Engineer: The target is an IrrE N-terminal-like domain-containing protein from Erysipelotrichaceae.

Target sequence: MRIPNKVIINAVPYKVNVRCDLRMGPDYASEIFEADQEINIRDYSGKDTMKVSFLHECIHGMLYSLGYVKHDEKMIDGLAHQLYAFIKDNPEIFKGETKK

Starting nanobody, numbered sequentially: EVQLVESGGGLVEAGGSLRLSCVASGLLSSTSVLAWFRQVPGQEREFVSHIRWGSGSTYYADSVKGRFTISRDNAKNAMYLQMNELKPDDTAVYYCAAGWSSERGGFSYSQIAFWGQGTQVTVSS

The two are predicted to dock like this:
Amino acid sequence: MRIPNKVIINAVPYKVNVRCDLRMGPDYASEIFEADQEINIRDYSGKDTMKVSFLHECIHGMLYSLGYVKHDEKMIDGLAHQLYAFIKDNPEIFKGETKK
Amino acid sequence: EVQLVESGGGLVEAGGSLRLSCVASGLLSSTSVLAWFRQVPGQEREFVSHIRWGSGSTYYADSVKGRFTISRDNAKNAMYLQMNELKPDDTAVYYCAAGWSSERGGFSYSQIAFWGQGTQVTVSS
Repeated sequence: MRIPNKVIINAVPYKVNVRCDLRMGPDYASEIFEADQEINIRDYSGKDTMKVSFLHECIHGMLYSLGYVKHDEKMIDGLAHQLYAFIKDNPEIFKGETKK
Repeated sequence: EVQLVESGGGLVEAGGSLRLSCVASGLLSSTSVLAWFRQVPGQEREFVSHIRWGSGSTYYADSVKGRFTISRDNAKNAMYLQMNELKPDDTAVYYCAAGWSSERGGFSYSQIAFWGQGTQVTVSS
């Protein structure tokens, strides 16, 4: 799995920036601003941490797009880790199909 | 739903002070984060400061550090921005913003989903 420079969440495109200076300050590994359609990932985290952080923020974007106001952060973080592992363990599910 | 209403903007001379207020209606919790952003026409919103609702920990953009102080009143569901030593460059529409922040394994994550309507601050020279 690679972190893209854009992701589409429920038809809404988000810009994805891998950068050293997050807008909310140096304590954050990632941040999402749904109204601005912006996701930022800290570039000096470990590679797997960056990918989990990206998925963490994508889950926030998905819940936001569905109208959920309050997000259970423990559940979202747990889902981000499990989804990352699921993708790594099951790559064939996510490969393109060749059909005739 | 979280609704945010800013107040306290106005016209002030350089070197003066203003205090902005943001009242949140809706659910704030220990994982909530409230922030101030500002915007000059034709520019993107610029981060100013934030406060984590539970811990009370704060962070400031370098451009305002030492001049601005963010605070909260849990009983009133309100946060404040005390702006001292104001400069013409501080002229902007100031927005209250809210979302959630969490921590896992020494890392923090933030989400900002809600925005107020903005209050104008004008600093004359």

Analyst: All structures and binding effects here are predicted by computation rather than measured.

Engineer: What do W100Y, S102R and Q111K in the binder's CDR3 do?

Analyst: Predicted affinity falls. Originally, W100 rests on target V69 and K70, S102 hydrogen-bonds to target E73, and Q111 to target E34 and H71. The candidate has no reliable pose, so the cause is unclear.

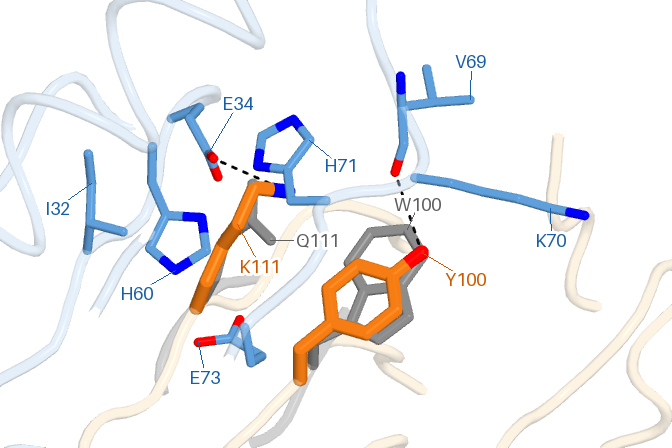
Q111K and W100Y near target E34, V69 and H71, with old side chains gray, new ones orange and target residues blue. Here and below, any dashes link polar atoms that lie close in one sampled model; the text counts only contacts that most of the models share.

Engineer: What about Y109F with Q111R, also in CDR3?

Analyst: The score is about level, so the starting design remains the incumbent. R111 forms a salt bridge with target E34 and hydrogen-bonds to the V69 backbone, while F109 loses tyrosine's contact with target H56. A gain and a loss may cancel.

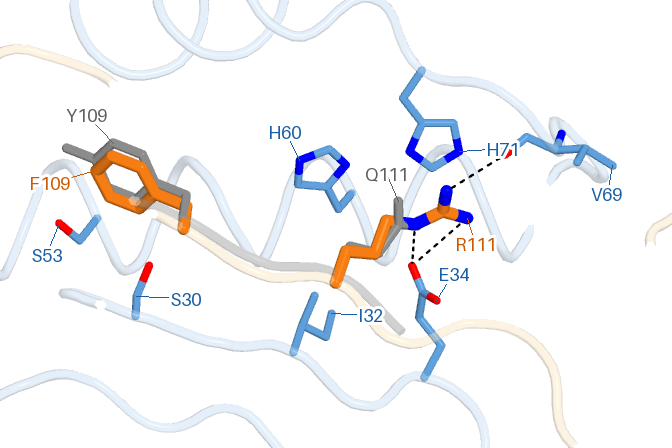
Q111R and Y109F with target E34, S53, V69 and H71.

Engineer: And I112L with F114L, at the end of that loop?

Analyst: The modelled interaction gets weaker. In the incumbent, I112 sits against target M24 and F33, with backbone bonds to I32 and E34, and F114 covers target V69. Leucine keeps the hydrophobicity, so shape may matter, but no dependable pose confirms it.

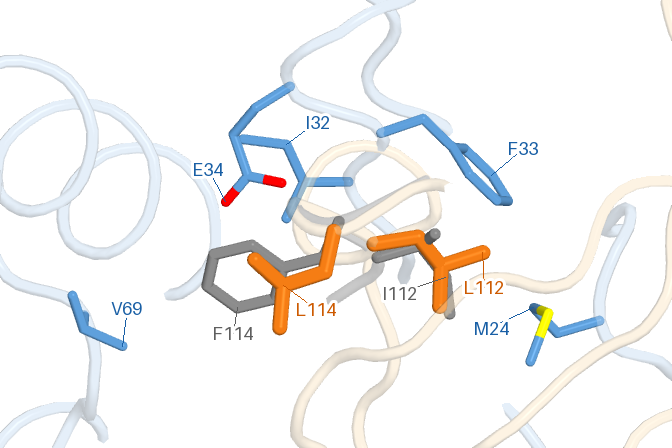
I112L and F114L laid onto the earlier pose, near target M24, F33 and V69.

Engineer: How do S108F, Y109K and I112V fare?

Analyst: They are far inferior by the score, and the pose is uncertain. The mutations put bulk beside target Y28, a charge where tyrosine meets target S53 and H56, and a smaller group against target M24 and F33. Any could be responsible.

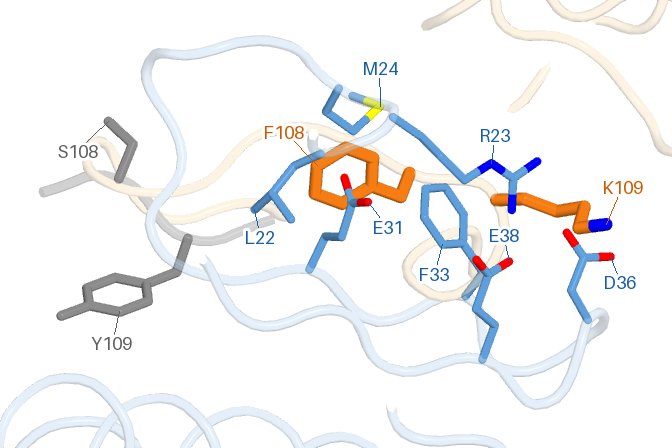
Y109K and S108F laid onto the earlier pose, with target R23, M24, E31 and F33.

Engineer: Suppose Y109F is paired with S110V.

Analyst: Predicted affinity rises, and this becomes the incumbent. F109 keeps tyrosine's contacts. V110 retains serine's backbone bonds to target S30 and I32 and its contact with Y28, adding M24 and E31. Valine suits strand pairing and offers more nonpolar surface, a plausible explanation, though neither mutation is isolated.

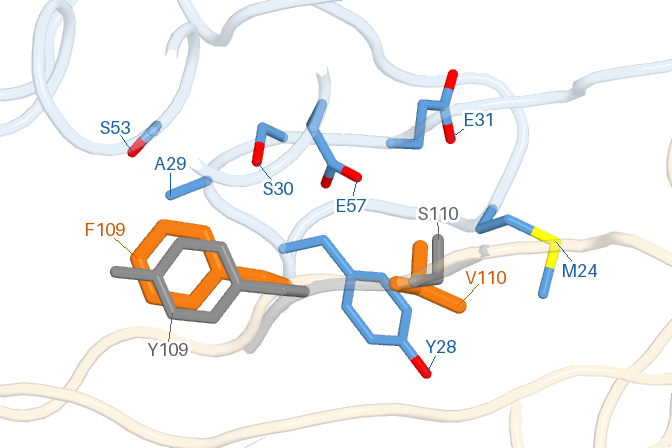
S110V and Y109F with target M24, Y28, E31 and S53.

Engineer: What does F107R do in CDR3?

Analyst: Predicted affinity holds about steady, and the incumbent stays. Arginine keeps phenylalanine's contacts with target A29 and T49, adding hydrogen bonds to S53 and H81 and a salt bridge with D77. The cost of stripping water from these groups may offset the new bonds.

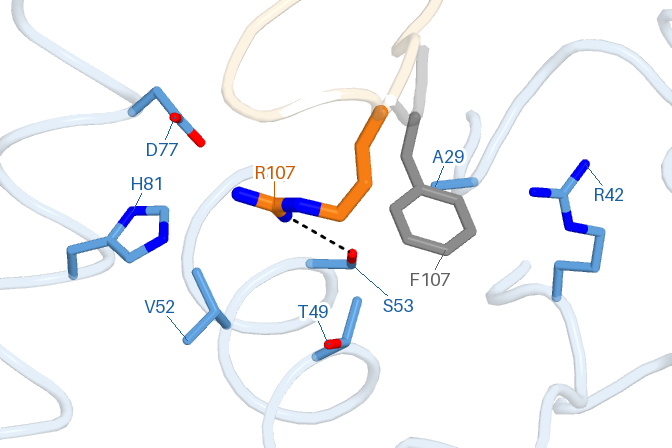
F107R with target T49, S53, D77 and H81.

Engineer: And leucine at both positions, F107L and F109L?

Analyst: The modelled interaction gets stronger, so both carry forward. L107 keeps target A29 but loses T49, while L109 keeps target S53 and H56 but loses A29. These reduced contacts do not explain the gain.

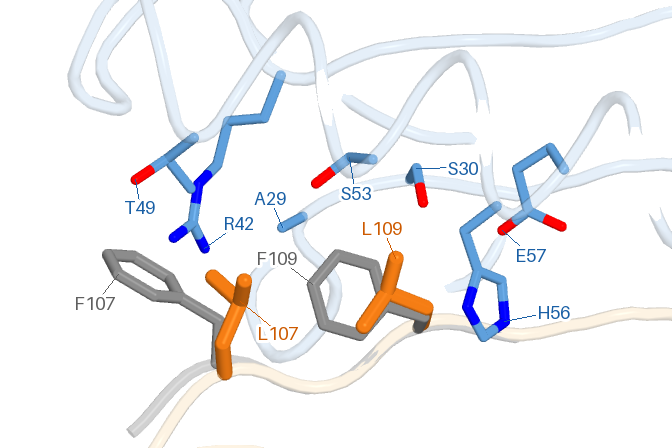
F109L and F107L with target A29, T49, S53 and H56.

Engineer: What happens with S108D, between those leucines?

Analyst: The score is essentially unchanged, and serine stays. Aspartate keeps the contact with target Y28 and the backbone bond to A29, adding another to D27, while binder R104 loses packing against target D77 and H81. Position 108 seems to bond through its main chain.

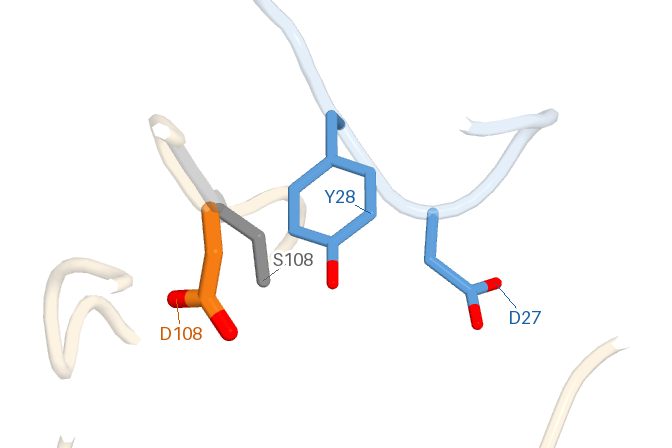
S108D beside target D27 and Y28.

Engineer: How about L107R with S108P?

Analyst: That candidate is inferior by the score. P108 preserves serine's contacts. Where leucine touches only target A29, R107 also meets D27, Y28 and Y44, and lies near the positive R42. Repulsion in this orientation may hurt, as may proline's rigidity.

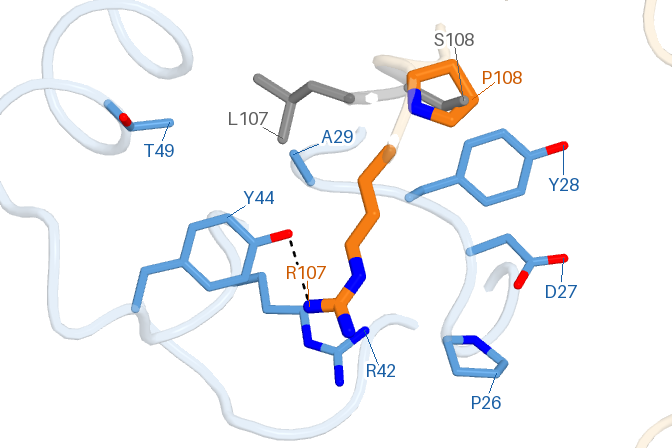
L107R and S108P with target Y28, A29, R42 and Y44.

Engineer: What do S108R and Q111R do together?

Analyst: Predicted affinity rises, giving a new incumbent. R108 makes the same contacts as serine. R111 turns glutamine's hydrogen bond with target E34 into a salt bridge and reaches the V69 backbone, while R52 in the binder's CDR2 pairs with target D27. Positive charge plausibly suits these acidic sites, but Q111R brought no net gain alongside Y109F, so credit stays with the pair.

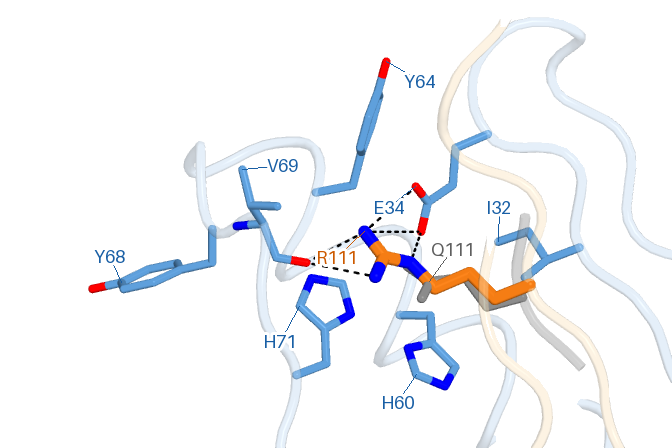
Q111R with target E34, H60, V69 and H71.

Engineer: And L109Y, restoring the starting residue?

Analyst: It is superior by the score and is kept. In the incumbent, leucine touches only target H56, whereas tyrosine also reaches S53 on the same helix. A larger ring with a polar tip probably fits this surface better, at least with the present neighbors.

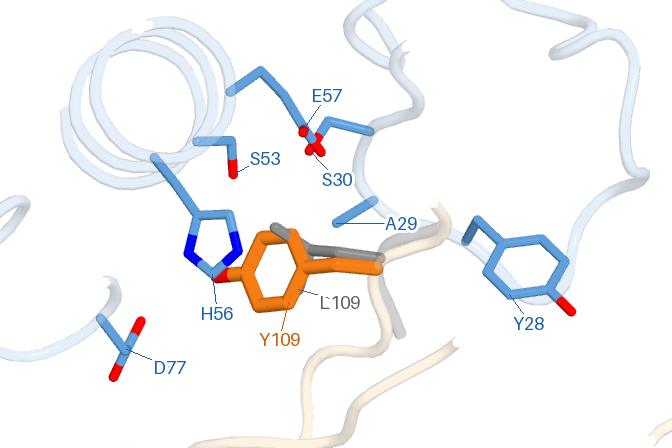
L109Y with target S53, H56 and E57.

Engineer: What is the effect of R108L?

Analyst: The modelled interaction is about as strong, so arginine remains. Leucine likewise lies against target D27 and Y28 and keeps the backbone bond to A29. The charge at 108 appears dispensable.

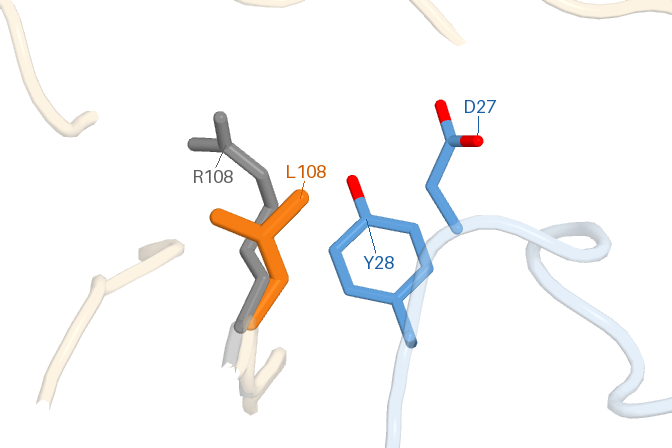
R108L beside target D27 and Y28.

Engineer: How does Y109F with R111N compare?

Analyst: Predicted affinity falls. F109 keeps tyrosine's contacts and adds target A29. N111 still hydrogen-bonds to target E34, but loses the salt bridge and the bonds to V69 and H71. A short, neutral side chain at 111 is the likelier cause, though the missing hydroxyl at 109 may contribute.

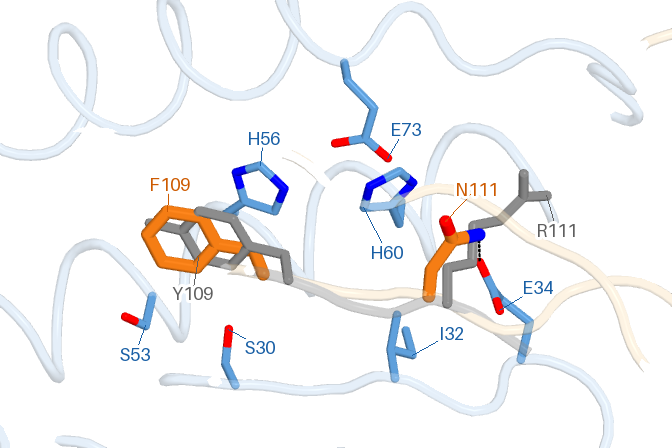
R111N and Y109F with target E34, S53, H56 and H60.

Engineer: What about R104V, L107R and A113P, all in CDR3?

Analyst: The modelled interaction gets stronger, and all three carry forward. V104 keeps arginine's contact with target D77 but loses K74. R107 gives up leucine's contact with target T49 and forms a salt bridge with D77. P113 nestles against target E34 and Y64, where alanine only grazes E34. Removing R104 may leave D77 to a single arginine, and proline may stiffen the loop, but the contributions cannot be separated.

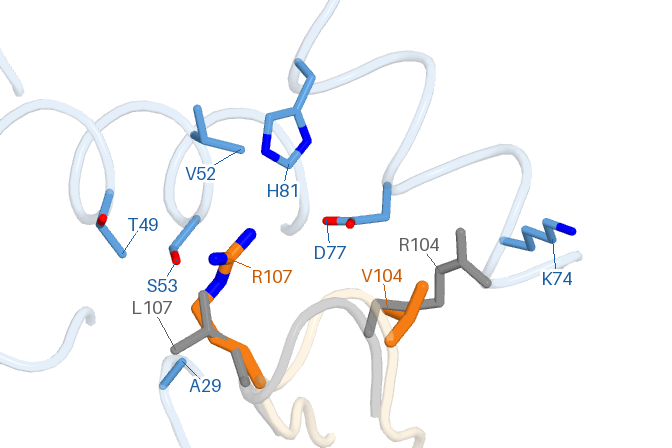
L107R and R104V with target A29, K74 and D77.

Engineer: And V104Y with V110S?

Analyst: Predicted affinity falls sharply. Y104 adds target K74 to valine's contact with D77. S110 keeps the backbone bonds but loses target E31, while binder V33 and S101 come into contact with target M24 and Y28, respectively. Serine may fill this site poorly, and tyrosine may be awkward at 104 despite its added contact.

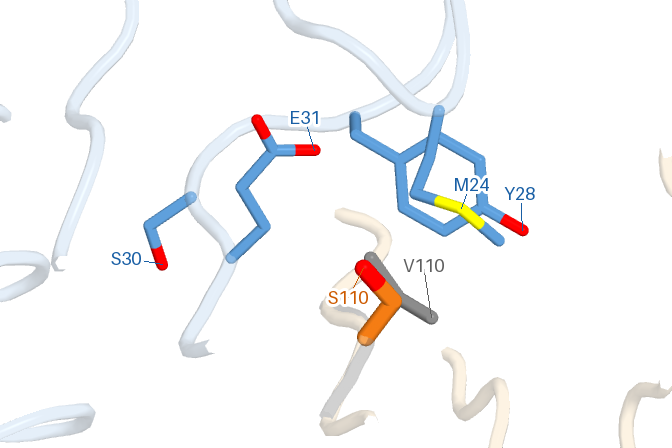
V110S with target M24, Y28, S30 and E31.

Engineer: What if V110S comes with P113A?

Analyst: It is inferior by the score, so the incumbent stands. S110 again loses target E31, and A113 gives up target Y64, only brushing E34 and A35. Both candidates with V110S decline, which supports valine there, although each carries another mutation.

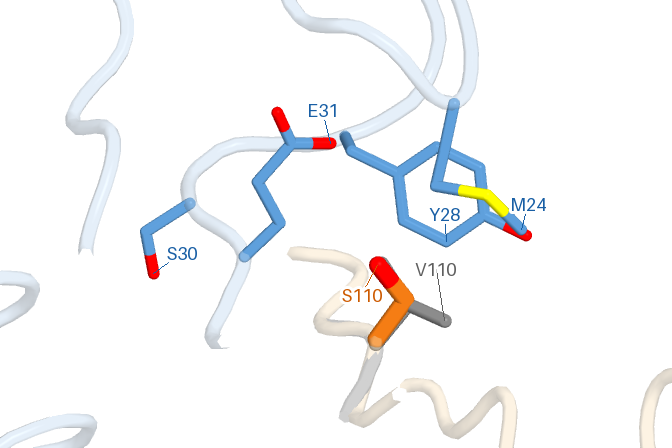
V110S beside target M24, Y28 and E31.

Engineer: Which design comes out best overall?

Analyst: The one carrying R104V, F107R, S108R, S110V, Q111R and A113P relative to the start. It is far superior by the score, and its predicted interface is confident.

Final sequence: EVQLVESGGGLVEAGGSLRLSCVASGLLSSTSVLAWFRQVPGQEREFVSHIRWGSGSTYYADSVKGRFTISRDNAKNAMYLQMNELKPDDTAVYYCAAGWSSEVGGRRYVRIPFWGQGTQVTVSS

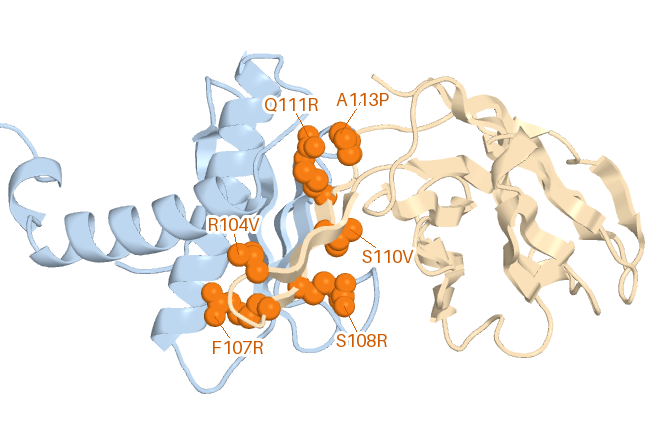
The final complex, with the target pale blue, the binder pale orange and side chains that differ from the start as orange spheres.

Engineer: What does this target want from a binder?

Analyst: The predictions favor a CDR3 whose backbone, from 108 to 112, pairs with target A29 through E34. Along it, they favor tyrosine at 109 against target S53 and H56, valine at 110 against M24, Y28 and E31, and arginine at 111 reaching E34 and the V69 backbone. Position 108 accepts serine, aspartate, arginine or leucine in the backgrounds tried. Valine at 104, arginine at 107 facing target D77, and proline at 113 against target Y64 are favored as a set.

The best model also retains binder I112 on target M24 and F33, W100 and F114 on target V69, and S102 bonded to target E73. Outside CDR3, binder F37, F47, H50 and Y59 surround target M24, and R52 pairs with target D27.

The predictions argue against serine at 110, asparagine at 111 and an arginine that lands near target R42. Candidates with lysine at 109 or 111, or a replacement for I112, lose their reliable pose, though all these warnings come from combined mutations.